User: How does this 73-residue minibinder sit on its target, a bacterial mitomycin resistance protein?

Target: MLENITGNPGSLRGDGLHLARYPVLRARTLMNPAKVRRSCVRQLTDLPNVGPAVAGMLKMIDIHSPAQLAGRDPLQLYRDICDKSGKRQNPCLLDVMLSITRFMDGEEPQPWWAYTEERKQRFDRV

Starting design: QGFTDDEEEFFFEILTVFDNSPEGGREVLRMLKKDPKLHRDMRRFLRMKKAEEDPFFYDKETISRMLKDVEAL

Here is the predicted structure of the unmutated complex.
């Protein structure tokens, strides 16, 4: 990549919130993903990283149970939600889709931000 | 409107830490008390999410609970 997008006037950094590391990021080690127990997962909100809003988005694309997520493509889930809702969702929703499809495929539960670097590498800009 | 994707992602991380444990919640509030700009921006973010019909992956009860604590600082 020879062209640097950061040449855009600093509306993202210069005009507002500084994204420099904050002490709260060190508190992320207080996450306890062990709270999600695979044997107790029955409805969408039992999944890691899924609250009522994400569960509603999944239902909007006809996903009503965790079993429907096994083997699904997380990028397609994200795109389907954006298409159905009529708006582009924040890309961390794709991180959530990664987390729940991998959980249903047998991986241990992880907070969604564990997938952010992989998402940026694999999907560039969503 | 208001915040970029990266800024929203950061605020969602903060909200997740706040909601995940009592210790995380206390650390977040302590951090906001010491950083007036972050405190103001987080408050504005939470108000925007509370007003949305379809907030992201946190329900309005969780957003309202954090907003109440943030506004009390």
């Amino acid at each position: 990549m020879l062209e640097n997008i950061t040449g855009n006037p600093g509306s993202l950094r210069g005009d507002g919130l500084h994204l420099a590391r904050y002490p709260v990021l060190r508190a992320r080690t207080l996450m306890n993903p062990a709270k999600v127990r695979r044997s107790c997962v029955r409805q969408l909100t039992d999944l890691p990283n899924v609250g009522p809003a994400v569960a509603g988005m999944l239902k909007m694309i006809d996903i009503h149970s965790p079993a429907q997520l096994a083997g699904r493509d997380p990028l397609q889930l994200y795109r389907d939600i954006c298409d159905k809702s009529g708006k582009r969702q924040n890309p961390c929703l794709l991180d959530v889709m990664l987390s729940i499809t991998r959980f249903m495929d047998g991986e241990e539960p992880q907070p969604w931000w564990a997938y952010t670097e992989e998402r940026k590498q694999r999907f560039d800009r969503v | 409107q208001g915040f970029t994707d990266d800024e929203e992602e950061f605020f969602f991380e903060i909200l997740t830490v706040f909601d995940n444990s009592p210790e995380g919640g206390r650390e977040v509030l302590r951090m906001l008390k010491k950083d007036p700009k972050l405190h103001r921006d987080m408050r504005r973010f939470l108000r925007m999410k509370k007003a949305e019909e379809d907030p992201f992956f946190y329900d309005k009860e969780t957003i309202s609970r954090m907003l109440k604590d943030v506004e009390a600082l």

Expert: The structures and binding changes are a model's predictions, not measurements. Binder helix 1 makes most of the contacts, with Phe10, Phe12 and Glu13 lying along a surface that includes target Tyr22, Leu25, Trp112 and Trp113. Binder Asp5 and Glu9 pair with target arginines, and a binder loop sets Phe56 and Phe57 against target Cys92.

User: What does E7K+F10L+F12V do?

Expert: This mutant scores below the parent sequence, meaning the best design so far. In the parent, binder Glu7 touches target Leu17, while the two phenylalanines cover the target's Tyr22 and Trp112 patches. The mutant has no reliable placement. Smaller side chains may fill those patches poorly, but no single replacement can be blamed.

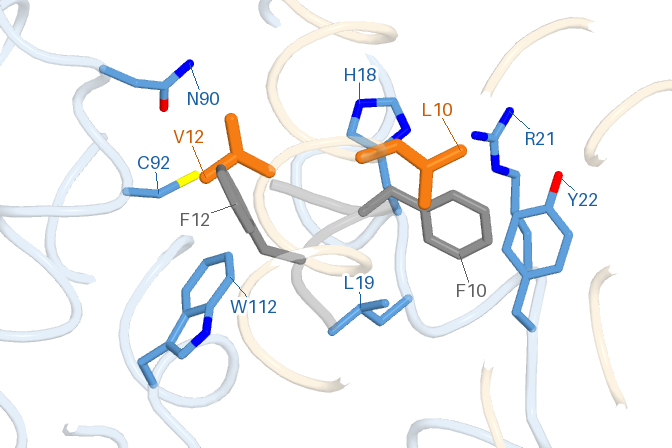
F10L and F12V near target Tyr22, Cys92 and Trp112, with old side chains gray, new ones orange and target residues blue. Throughout, dashed lines are the polar contacts of just the one model drawn; the discussion ignores those that don't recur across predictions.

User: And E13N?

Expert: Computed binding goes down. Binder Glu13 forms a salt bridge with target Arg28 and lies against Trp112 and Trp113. The model cannot place the mutant with confidence; asparagine may be too short to reach across the tryptophans.

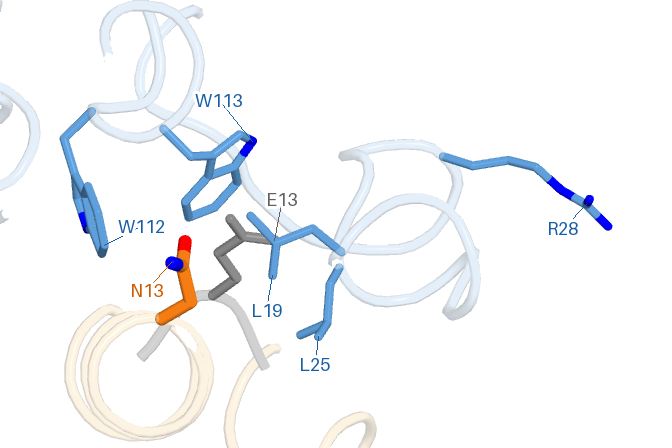
E13N beside target Arg28, Trp112 and Trp113.

User: What about D5S?

Expert: It is predicted to impair binding. Binder Asp5 pairs with target Arg88, touches Pro91 and makes a backbone hydrogen bond to Asn90. The mutant's pose is uncertain, but serine cannot form the salt bridge, which plausibly explains the drop.

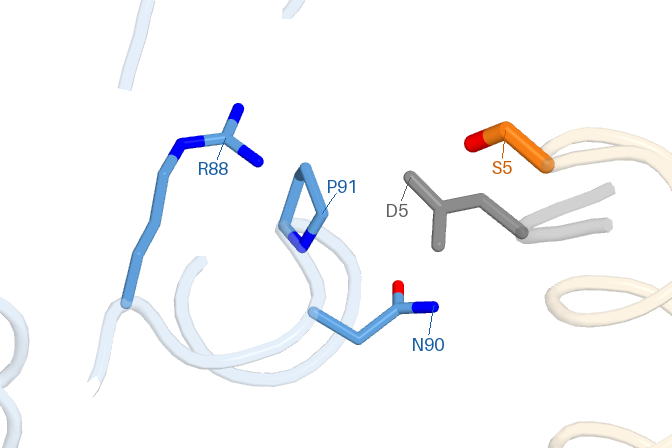
D5S beside target Arg88, Asn90 and Pro91.

User: How does E23I fare?

Expert: The modelled interaction gets much weaker. Binder Glu23, in helix 2, has no consistent contact with the target, and the mutant has no dependable pose, so the contacts do not explain this.

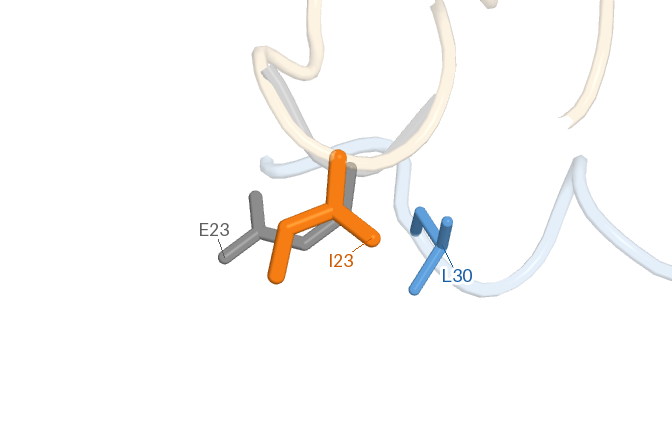
E23I near target Leu30, overlaid on the parent's pose.

User: And D5I?

Expert: It scores far below the parent sequence, with no clear binding position. Like serine, isoleucine removes the charge facing target Arg88. Its branched, nonpolar side chain may also suit the start of a helix poorly.

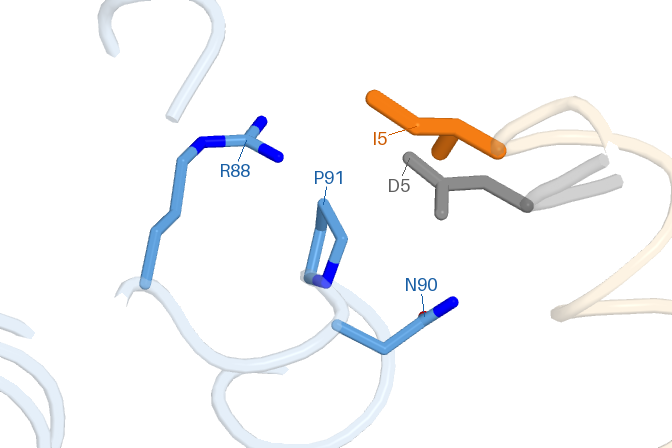
D5I near target Arg88, Asn90 and Pro91.

User: What happens with E9F?

Expert: Computed binding falls sharply. Although close to the negative target Asp95, binder Glu9 pairs with target Arg119, hydrogen-bonds to Thr116 and touches Trp112. The mutant cannot be placed reliably, perhaps because a bulky ring can make neither polar link.

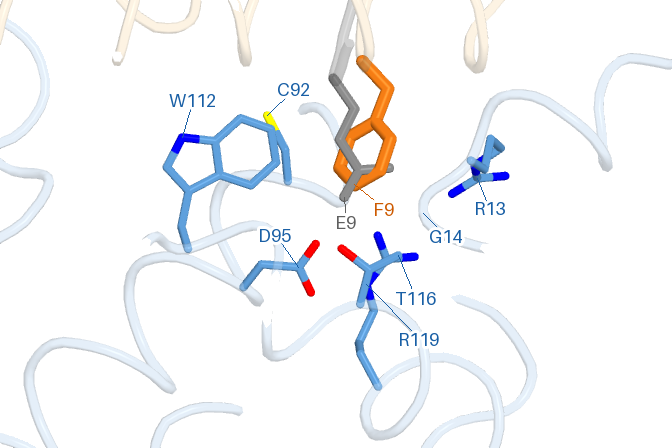
E9F among target Asp95, Trp112, Thr116 and Arg119.

User: What about E7L+E8Y+E23P?

Expert: By the model, this mutant is far less likely to bind. Binder Glu7 touches target Leu17, binder Glu8 hydrogen-bonds to target Asn90, and binder Glu23 has no regular partner. No convincing pose emerges after the replacements. Lost negative charge or proline's constraint on helix 2 could contribute.

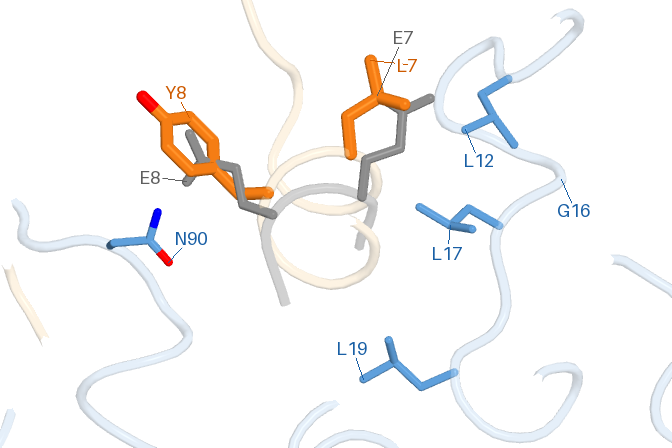
E7L and E8Y near target Leu17 and Asn90.

User: And E13R?

Expert: It is predicted to improve binding and becomes the parent sequence. Binder Arg13 gives up the salt bridge to target Arg28 but keeps both tryptophan contacts, reaches Leu19 and Leu25, and hydrogen-bonds to the Leu25 backbone. Arginine offers a long chain tipped with hydrogen-bond donors. Together with E13N, this suggests that reach matters more here than negative charge.

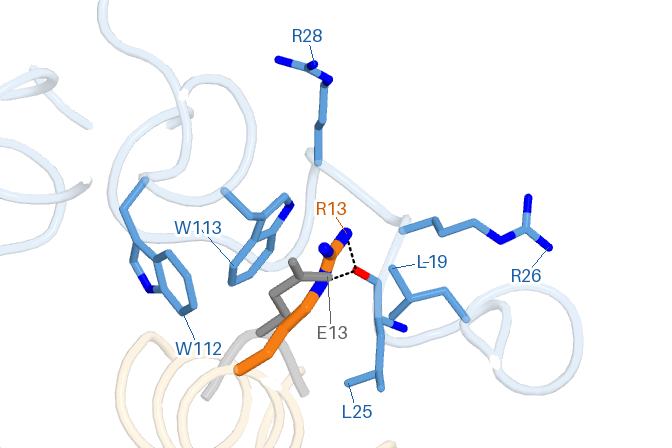
E13R among target Leu19, Leu25, Arg28, Trp112 and Trp113.

User: What does D59F do?

Expert: The modelled interaction weakens greatly. Binder Asp59, in the loop, only grazes target Pro52 and Ala53, and the mutant's placement is unresolved. A large ring may not fit, though such faint contacts say little.

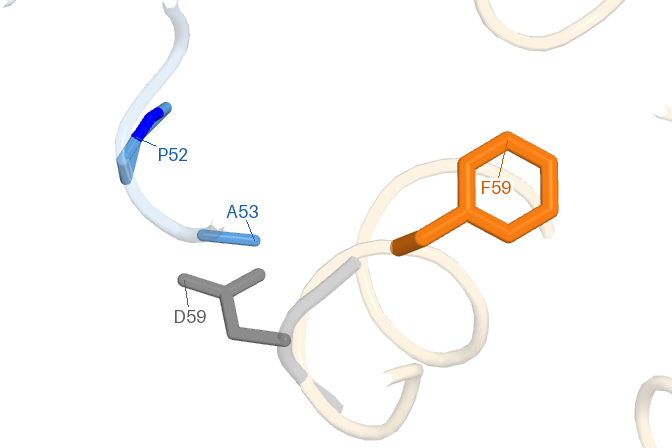
D59F near target Pro52 and Ala53, overlaid on the parent's pose.

User: How about E9H+F12P+I14Q?

Expert: It scores far below the parent sequence. In that parent, binder Glu9 pairs with target Arg119 and Lys120, binder Phe12 rests on target Asn90 and Cys92, and binder Ile14 meets target Leu25. The mutant lacks a trustworthy pose. Proline may break helix 1, but its effect cannot be separated from the loss of charge and hydrophobic contact.

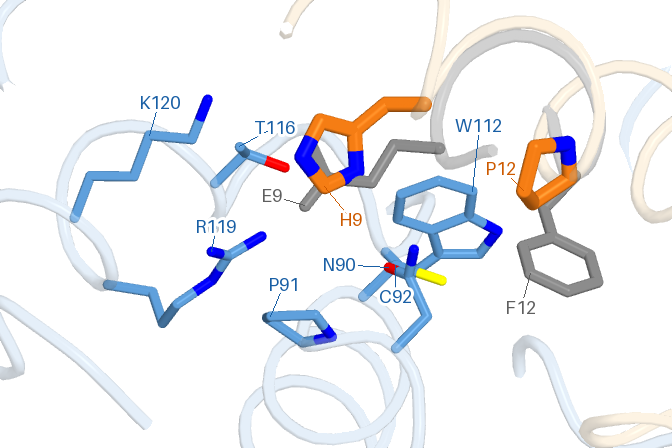
E9H and F12P near target Cys92, Arg119 and Lys120, overlaid on the parent's pose.

User: And F57M?

Expert: Computed binding goes up greatly, and the replacement is carried forward with E13R. Binder Phe57 contacts target Val54, Cys92, Leu93 and Val96, whereas methionine contacts Cys92 and Trp112. Elsewhere, binder Phe10 gains target Leu12 and binder Met31 loses target Val24. A flexible hydrophobic chain may fit more easily than a rigid ring, although the contacts alone do not explain so large a gain.

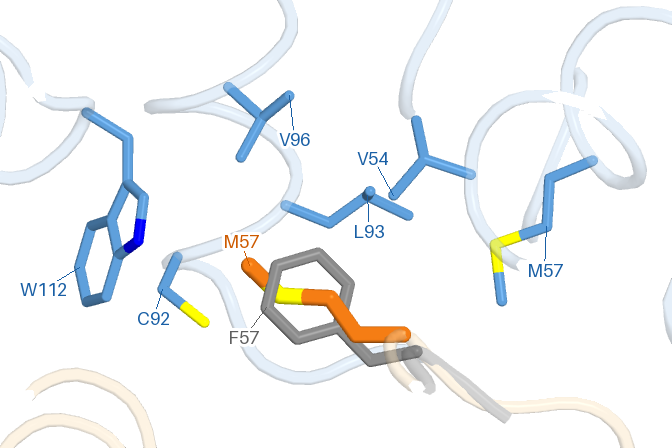
F57M among target Val54, Cys92, Leu93, Val96 and Trp112.

User: What happens with F10D+F12D+R13P?

Expert: It is predicted to impair binding severely. Binder Phe10, Phe12 and Arg13 together cover a largely hydrophobic surface including target Leu19, Tyr22, Leu25, Cys92 and both tryptophans. The model finds no secure position for the mutant. Burying aspartates there is probably costly, and proline may distort the helix while removing arginine's hydrogen bond.

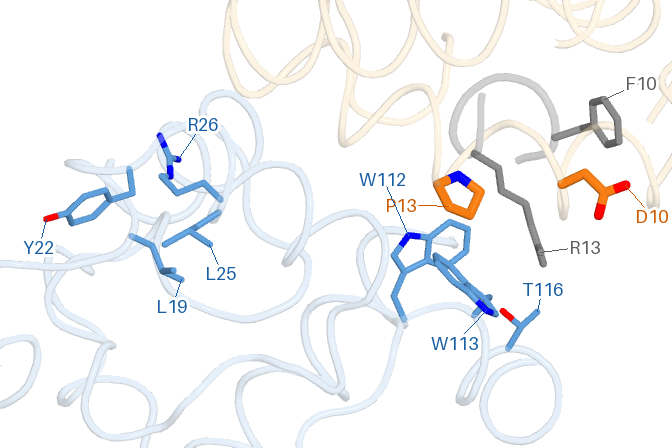
R13P and F10D near target Tyr22, Leu25, Trp112 and Trp113.

User: What about F56S+M57L+D59T?

Expert: The modelled interaction gets stronger, so all three join the parent sequence. Binder Ser56, like the phenylalanine it replaces, only skims the target. Binder Leu57 keeps target Cys92 and trades Trp112 for Leu93, while binder Thr59 settles against target Pro52 and Ala53. Binder Met31 regains target Val24, and binder Phe10 loses target Leu12. The loop may fit more snugly, but the credit belongs to the set.

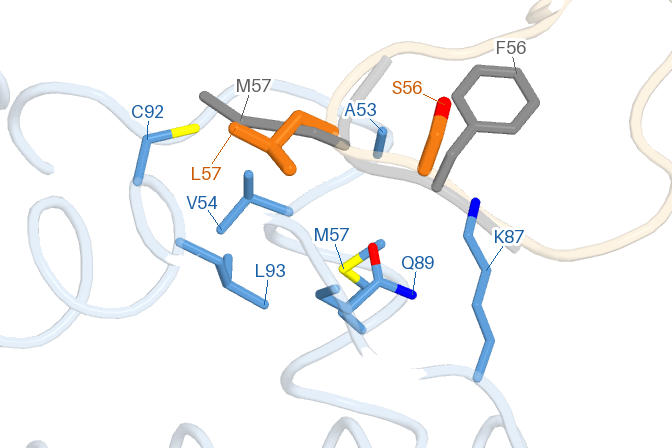
M57L and F56S near target Ala53, Lys87, Cys92 and Leu93.

User: And D41R?

Expert: Computed binding is about unchanged, and the parent sequence stays. Binder Asp41, in helix 3, has no lasting target contact, while arginine reaches target Leu17 and hydrogen-bonds to the Asp15 backbone. However, binder Pro55 loses its contacts with target Ser85 and Lys87, which may offset the gain.

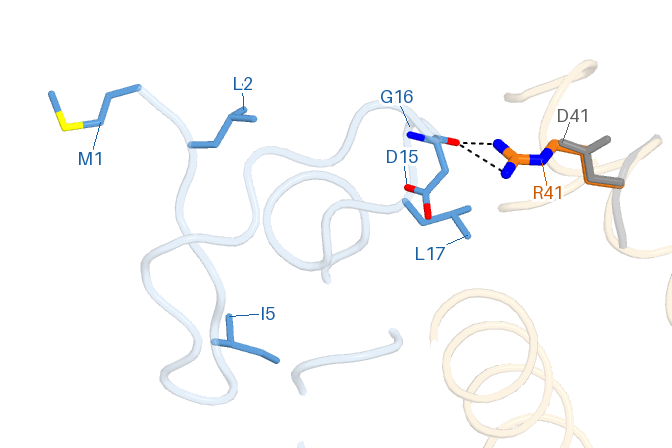
D41R near target Asp15 and Leu17.

User: How does D6K+E27Y+K37M fare?

Expert: The model makes it much less likely to bind. Binder position 6 loses its salt bridge to target Lys120. In helix 2, binder position 27 leaves target Val24 for Leu30, Met31 and the Thr29 backbone, and in helix 3, binder Met37 picks up target Tyr22. The pose shifts: binder Glu7 gains a salt bridge to target Arg21, but binder Asp5 loses target Arg88, Asn90 and Pro91. The new contacts apparently fail to make up for those lost, though no replacement is isolated.

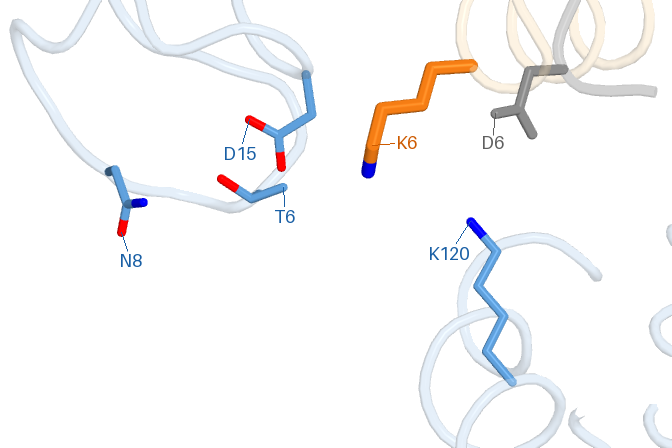
D6K with target Thr6, Asn8, Asp15 and Lys120.

User: What does E7Y do?

Expert: It scores below the parent sequence. Binder Glu7 has no persistent target contact in this parent, and tyrosine merely brushes target Arg13 and Leu17. That leaves the drop unexplained, although the helix's negative charge may help near the target's basic residues.

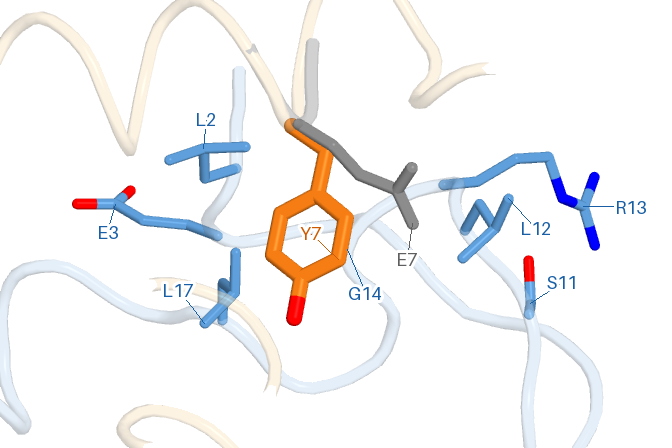
E7Y near target Arg13 and Leu17.

User: Which design comes out best?

Expert: The one carrying E13R+F56S+F57L+D59T, which scores far above the start and has a confidently predicted interface.

Final design: QGFTDDEEEFFFRILTVFDNSPEGGREVLRMLKKDPKLHRDMRRFLRMKKAEEDPSLYTKETISRMLKDVEAL

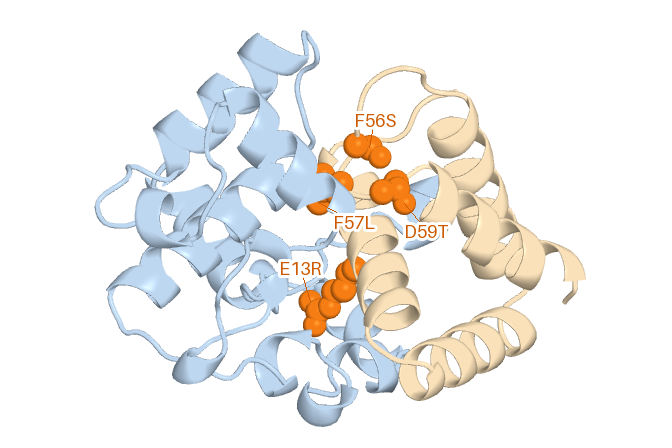
The final complex, with the target pale blue, the binder pale orange and side chains that differ from the start as orange spheres.

User: So what does this target want from a binder?

Expert: The predictions favor an unbroken helix 1 with an acidic start. Binder Asp5 pairs with target Arg88, and binder Asp6 and Glu9 engage the target's Arg119 and Lys120 patch. Binder position 13 favors arginine, which spans the target's tryptophans and reaches the Leu25 backbone. Binder Phe10 and Phe12 supply aromatic surface near target Tyr22 and Cys92, though the evidence for them comes only from combined replacements.

In the binder loop, the predictions favor a nonaromatic hydrophobic side chain, methionine or leucine, at position 57 against target Cys92. Small polar residues are compatible with positions 56 and 59.

They disfavor removing the acids at binder positions 5 and 9, asparagine at 13, tyrosine at 7, isoleucine at 23, phenylalanine at 59 and, probably, proline within helix 1. Added contacts seem to offer little when existing ones are lost in exchange.